Changing a minibinder against Clostridium Prp

Target, the ribosomal processing cysteine protease Prp from Clostridium: MVKVGFVRSLGKIVSFKIKGHAMPKEKQLEVDLICSAISAISQTTIIGIEEVLKIKVKYDIDDGFLNLNLEGQTLKDIERCQVLLETMILGLKSVEITYGKYIKVEIEEV

Starting binder, 82 residues: SKAAKKELKDAIDSLEDLLDEVEKDEEVKESKIFKAFEKAARALIAMAEANIDEDNDETQKALALMLNPMKDLIEEFVEANQ

A model of the two together, with the target as the first chain:
């Protein structure tokens, strides 16, 4: 299962973590396509923030782990990221509707 | 700007045209994988449309960037199933 966690602080998304692997209980092709959709949505969000908004964010990529954190960014720059981060949430939640056995999306309010 | 709005509108239209074309294929449109991709694509389109009239070129350009990989993924799926 892939677990996606967003953190919302004072109404703003300030971080996300994507952890785990889609475990094969079905055809490998189906699992690969779901992982590709998750990666496309999440990685283009990071690319949009860094390459289009020109905001250098703290992110880590490792096997079965992707993390982005806006700690240390100005309130203005955090605000500039919000449409992209909310779009990411909506895209991943839409995948979860059909494939909730392989992905879970949660938002933590702090 | 008119240029950033046009870029986003073109990305929206291109993805919608692809979805409409796939709906003509009875086997592909009933695929569980396509239905999941369509829901995700429609969610991205909805956010893009909510921002089409905003005066924010960087947001519009970044949203257009998010739509294109989803379109490419759907195209690859359709090609693999023909």
């Amino acid at each position: 299962m892939v677990k996606v966690g967003f953190v919302r602080s004072l109404g703003k998304i300030v971080s996300f973590k994507i952890k785990g692997h889609a475990m094969p209980k079905e055809k490998q092709l189906e699992v690969d396509l779901i992982c590709s959709a998750i990666s496309a949505i999440s990685q283009t969000t990071i690319i949009g923030i860094e390459e289009v908004l020109k905001i250098k964010v703290k992110y880590d990529i490792d096997d079965g782990f992707l993390n982005l954190n806006l700690e240390g960014q100005t309130l203005k720059d955090i605000e500039r990221c919000q449409v992209l981060l909310e779009t990411m949430i909506l895209g991943l939640k839409s995948v979860e509707i059909t494939y909730g056995k392989y992905i879970k999306v949660e938002i933590e309010e702090v | 700007s008119k240029a950033a709005k046009k870029e986003l509108k073109d990305a929206i239209d291109s993805l919608e045209d692809l979805l409409d074309e796939v709906e003509k294929d009875e086997e592909v449109k009933e695929s569980k994988i396509f239905k999941a991709f369509e829901k995700a694509a429609r969610a991205l389109i909805a956010m893009a449309e909510a921002n089409i009239d905003e005066d924010n070129d960087e947001t519009q350009k970044a949203l257009a960037l998010m739509l294109n990989p989803m379109k490419d993924l759907i195209e690859e799926f359709v090609e693999a199933n023909q």

The site was a largely helical, hydrophobic face of Prp. Binder helix 3 ran from target L33 and Y99 toward L90 and T87. Helix 4 lay along target residues from L33 to L53 and also met R80, V83 and L84. All structures and effects described here were computed by assessing predicted interfaces, and none was measured. Each design was built on, and compared with, the best one so far, called the reference.

Design 1. K39I replaced a helix 3 lysine that rested against target I97. Predicted affinity fell sharply, and the binder could not be placed with confidence. Isoleucine might seem a natural partner for I97, but it is short and branched near the backbone. Lysine may have suited the spot by laying its flexible stem on the target while keeping its charge in water.

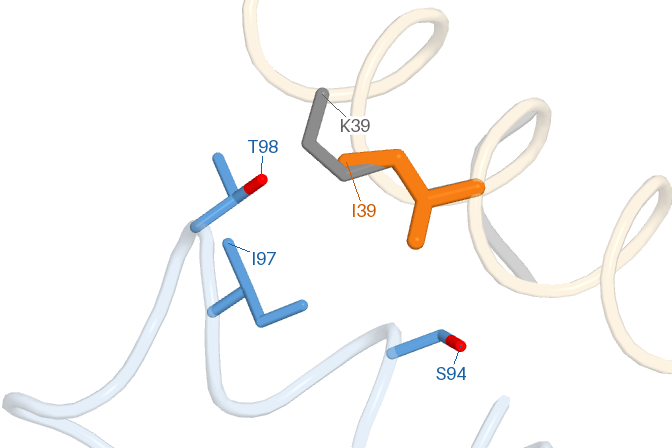
K39I overlaid on the reference pose near target S94, I97 and T98, with the old side chain gray, the new one orange and target residues blue. In every panel, a dashed line is a polar contact in that particular model; the text follows the consensus of the predictions, so the two can differ.

Design 2. N51E changed a helix 3 asparagine that only grazed target V83. The design underperformed badly in silico and gave no reliable complex. A negative charge beside a hydrophobic residue may have been costly, though so faint a contact hardly explains the size of the loss.

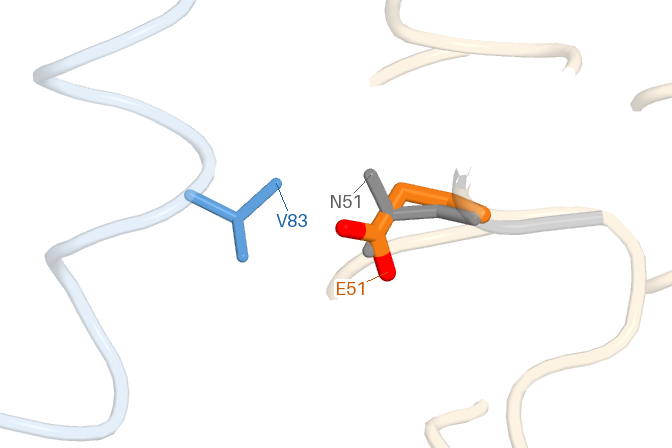
N51E overlaid on the reference pose beside target V83.

Design 3. A62L enlarged a helix 4 alanine nestled against target G48, V52 and L84. Computed binding went down steeply, leaving the binder's position uncertain. Alanine facing glycine lets two helices approach closely, so there was probably no room for leucine.

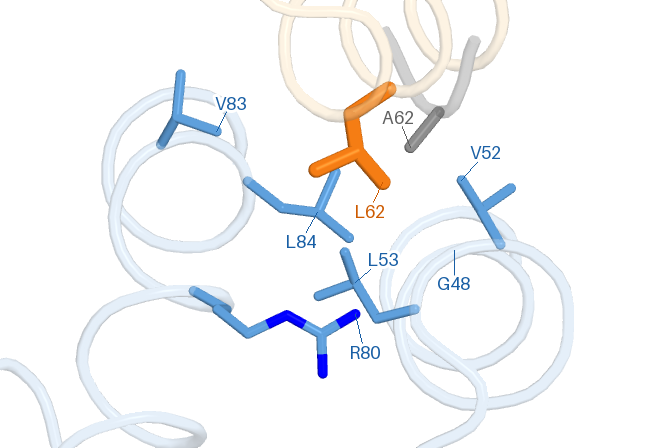
A62L among target G48, V52 and L84.

Design 4. I33V+A40F+E58W altered both helices. Binder I33 had touched target E30 and L33 and made a backbone hydrogen bond to Y99. Binder A40 had brushed target G91, S94 and V95, while binder E58 had leaned on target L53 and formed a salt bridge with R80. The combination was predicted to impair binding severely, and no dependable pose emerged. Phenylalanine may have crowded the helix around target G91, and tryptophan could not keep the salt bridge, but no single change could be blamed.

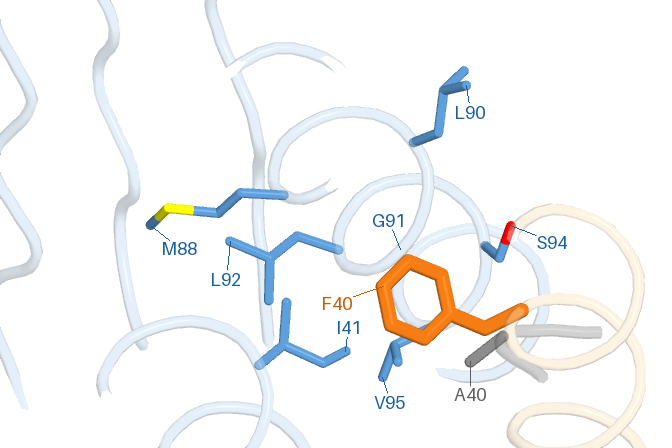
A40F overlaid on the reference pose near target G91, S94 and V95.

Design 5. K32V+L44Q+P69H replaced a lysine lying on target T98 and Y99, a leucine just reaching target T87 and G91, and a proline set against target T44. Predicted affinity decreased greatly, with no trustworthy placement. Shortening the lysine, making the leucine polar and putting a larger ring at binder position 69 could each have spoiled the fit.

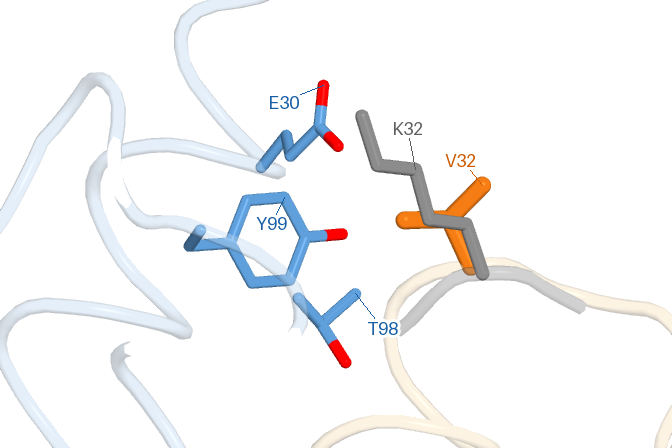
K32V overlaid on the reference pose near target E30, T98 and Y99.

Design 6. F37Y added a hydroxyl to the helix 3 ring that contacted target L33 and A37. Predicted affinity rose substantially. Tyrosine kept both contacts and formed a hydrogen bond to the backbone of target L33. Elsewhere, binder I33 gained packing against target Y99, binder L44 against target T87, and binder M66 against target L84. The hydroxyl probably anchored the ring without sacrificing its hydrophobic surface, helping both helices settle. This design became the reference.

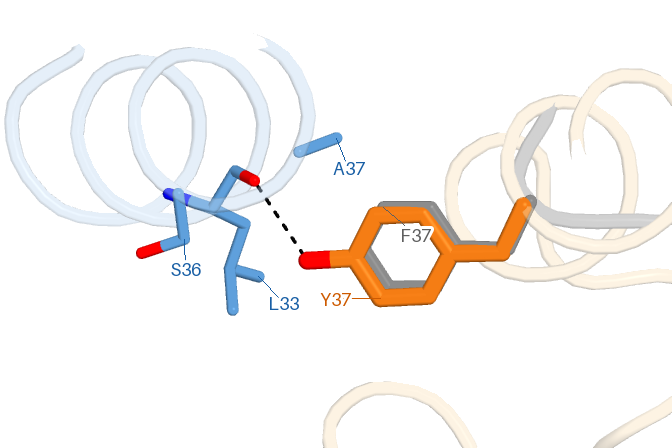
F37Y beside target L33, S36 and A37.

Design 7. Y37Q+K61F+M66D replaced that tyrosine at target L33 and A37, a helix 4 lysine touching target V52, and a methionine spanning target T44, T45, L84 and T87. Computed binding dropped a long way, and the model found no convincing arrangement. Glutamine can form hydrogen bonds but lacks the ring's surface, and aspartate would probably have buried a charge where methionine had fitted. Either could have hurt, and the effect of K61F was not separated.

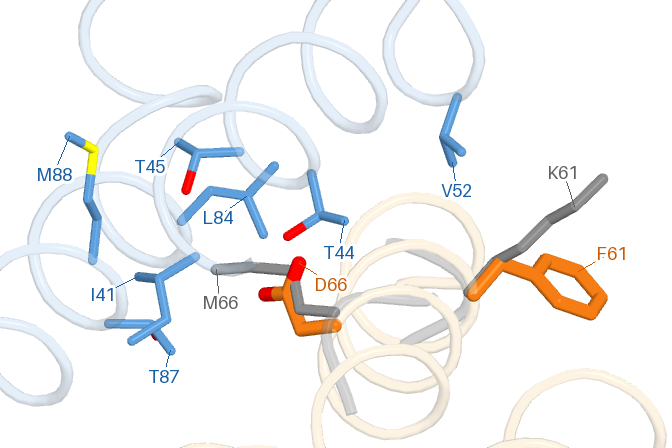
M66D and K61F overlaid on the reference pose near target T44, T45, V52, L84 and T87.

Design 8. L73V shortened a helix 4 leucine that lay on target S36 and A37. It underperformed the reference by a wide margin in silico, without a well-defined complex. Those small target residues may need leucine's reach to cover them, and valine is also less comfortable in a helix.

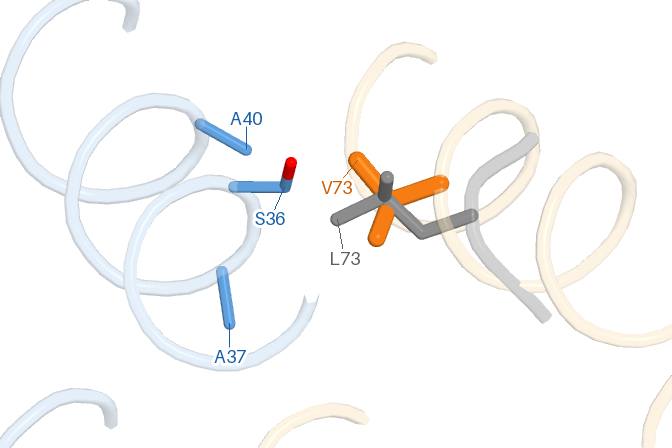
L73V facing target S36, A37 and A40.

Design 9. K39H+L65W+F77L changed the lysine, which now touched target S94 as well as I97, a leucine on target I47, and a phenylalanine on target L33. Predicted affinity fell heavily, and the binding geometry was unresolved. Histidine lacks lysine's long stem, tryptophan may have been too bulky, and leucine offered less surface than phenylalanine. Their separate shares were unclear.

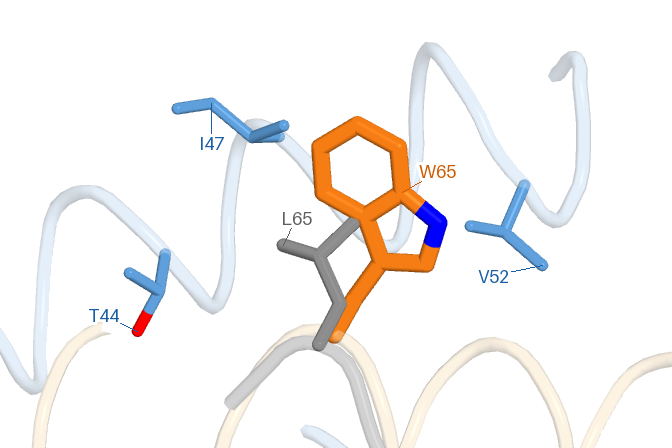
L65W near target T44, I47 and V52.

Design 10. K39R put another long, positive side chain where lysine met target S94 and I97. The change was predicted to impair binding strongly. Arginine kept both contacts, but binder L44 lost target T87, binder M47 lost target E86, and binder M66 lost target T45. The broader tip may have shifted the binder enough to loosen packing some distance away.

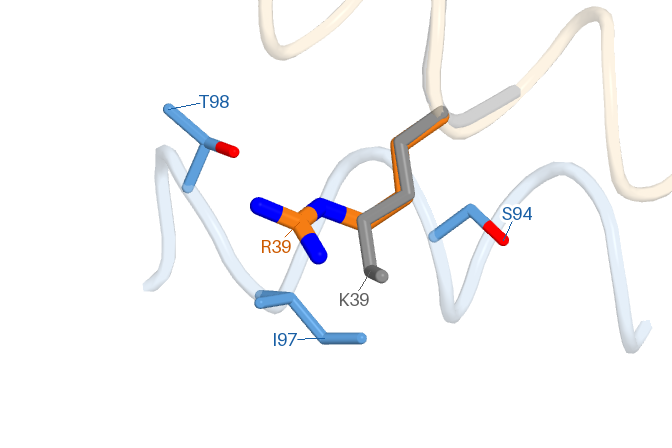
K39R beside target S94, I97 and T98.

Design 11. K32S trimmed the helix 3 lysine that lay across target T98 and Y99. Computed binding went far down, and no pose was credible. Serine, like the valine in design 5, was probably too short to cover these residues, which suggested that lysine's hydrocarbon stem was doing useful work.

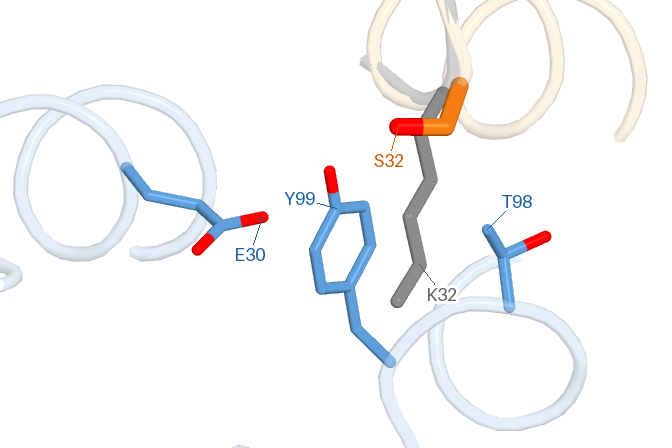
K32S overlaid on the reference pose near target E30, T98 and Y99.

Design 12. E7A+K39R+M47Q changed a helix 1 glutamate with no consistent target contact, the lysine at target S94 and I97, and a helix 3 methionine touching target E86, T87 and L90. Predicted affinity increased. The new alanine also stayed clear of the target, and arginine kept the lysine's partners. Glutamine gave up packing on target E86 and L90 but remained against T87 and formed a hydrogen bond to it. That bond was a plausible source of the gain, although neither M47Q nor E7A was tried alone. Since K39R had done poorly by itself, its effect apparently depended on the accompanying changes. All three were carried into the new reference.

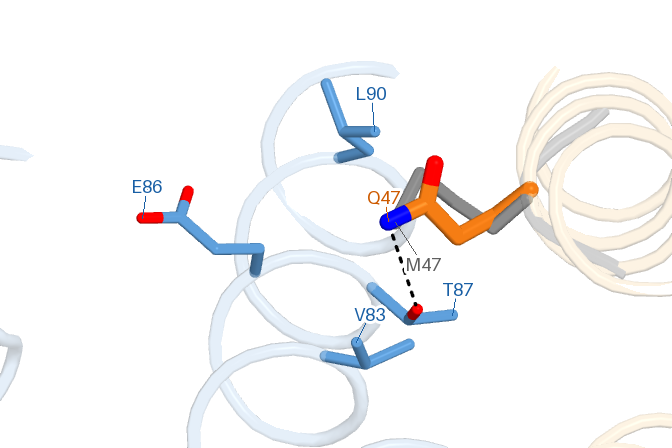
M47Q near target V83, E86, T87 and L90.

Design 13. I33L rearranged the branching of the binder isoleucine that contacted target E30, L33 and Y99. Predicted affinity decreased markedly. Leucine still touched target L33 and Y99 and kept the backbone hydrogen bond to Y99, but it no longer reached E30. Binder F77 also lost target L33, and binder L44 lost target T87. Shape seemed to matter here, since the two side chains are equal in size and similarly hydrophobic.

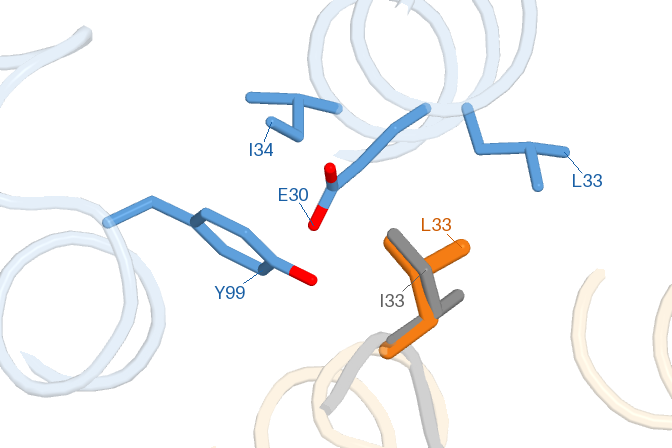
I33L among target E30, L33, I34 and Y99.

Design 14. T59I made a helix 4 threonine on target V83 larger and more hydrophobic. The design did much worse than the reference in silico. Isoleucine still met target V83, but binder M66 lost its contact with target L84. The added bulk may have propped helix 4 away from the surface, though the contacts offered only that small clue.

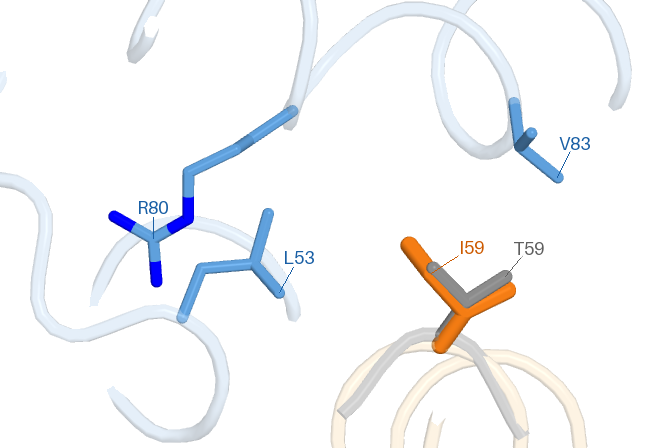
T59I near target L53, R80 and V83.

Design 15. E58D+A62H+L65K changed three helix 4 residues: the glutamate at target L53 and R80, the alanine against target V52 and L84, and the leucine on target I47. The set was predicted to impair binding greatly and yielded no reliable structure of the complex. Histidine, like leucine in design 3, may have overfilled binder position 62, while lysine brought a charge to a hydrophobic contact. This design alone could not separate the three effects.

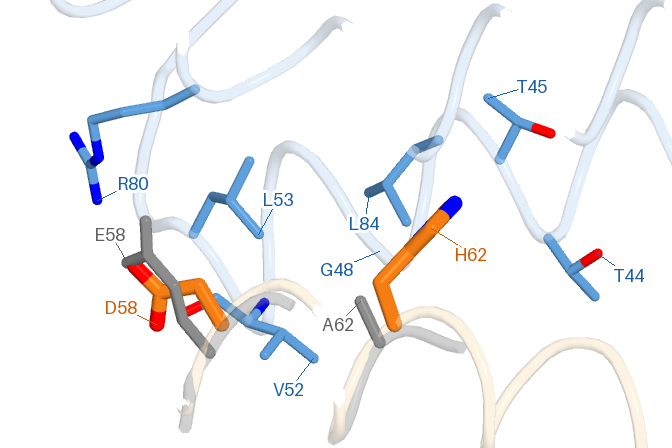
A62H and E58D overlaid on the reference pose near target G48, V52, L53, R80 and L84.

Design 16. E58D alone shortened the acidic side chain that touched target L53 and paired with R80. Predicted affinity was essentially unchanged, so the reference kept its glutamate. Aspartate preserved both the packing and the salt bridge, suggesting that either acid could reach the arginine. It also pointed to A62H, L65K or both as the trouble in design 15.

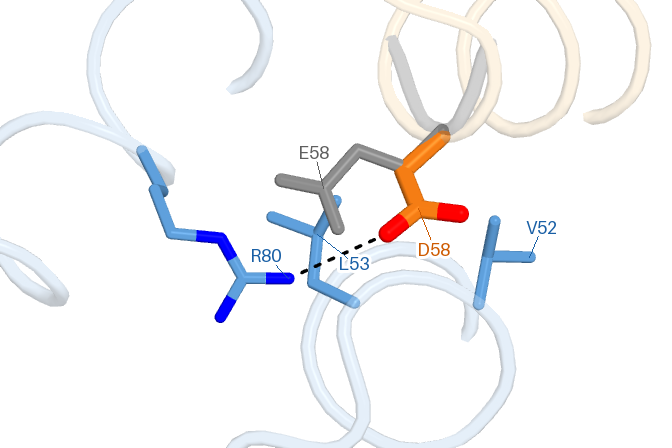
E58D beside target V52, L53 and R80.

Design 17. R39H replaced the arginine lying against target S94 and I97. Computed binding went down drastically, and the binder had no well-supported position. Histidine is shorter and usually uncharged. Together with designs 1 and 9, this suggested that the position needed length, positive charge or both.

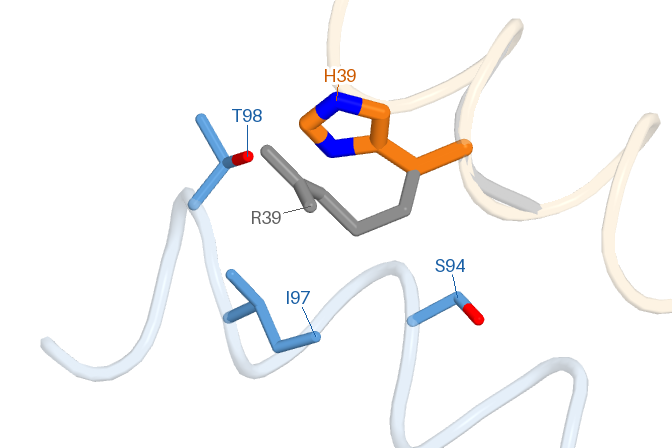
R39H near target S94, I97 and T98.

The best overall was design 12, which carried E7A+F37Y+K39R+M47Q relative to the start. It far outperformed the starting binder in silico, and its interface was predicted with confidence.

Final binder: SKAAKKALKDAIDSLEDLLDEVEKDEEVKESKIFKAYERAARALIAQAEANIDEDNDETQKALALMLNPMKDLIEEFVEANQ

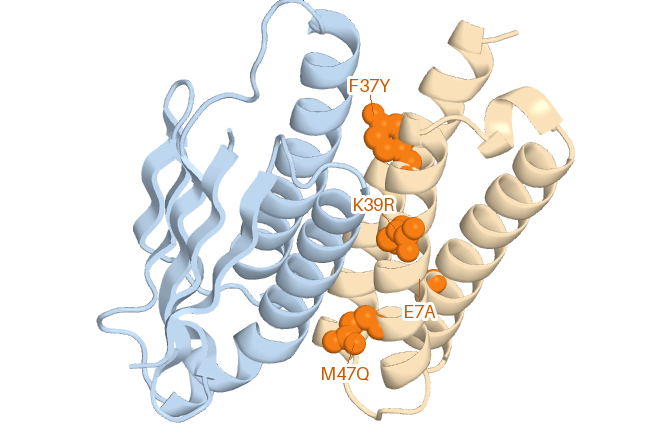
The final complex, with the target pale blue, the binder pale orange and side chains that differ from the start shown as orange spheres.

For this target, the predictions favored closely fitted hydrophobic packing supported by a few polar contacts. On binder helix 3, the clearest preference was tyrosine at 37, covering target L33 and A37 while hydrogen bonding to the L33 backbone. Isoleucine was preferred to leucine at binder position 33. Long, basic side chains suited binder positions 32 and 39, next to target S94 and I97 through Y99, although arginine at 39 succeeded only alongside E7A+M47Q. Glutamine at binder position 47 offered a hydrogen bond to target T87, with its individual benefit unproven.

On binder helix 4, the predictions favored alanine at 62, threonine over isoleucine at 59, leucine at 73, and either acid at 58 opposite target R80. Binder L44, L65, M66, P69 and F77 also carried the interface, but were varied only in combinations, while L63 and M70 made contacts and were never varied. The computed results argued against adding bulk where the helices sat close, shortening side chains that reached across the target, and placing an acid beside target V83. Even conservative changes could loosen distant contacts, so each needed judging across the whole interface.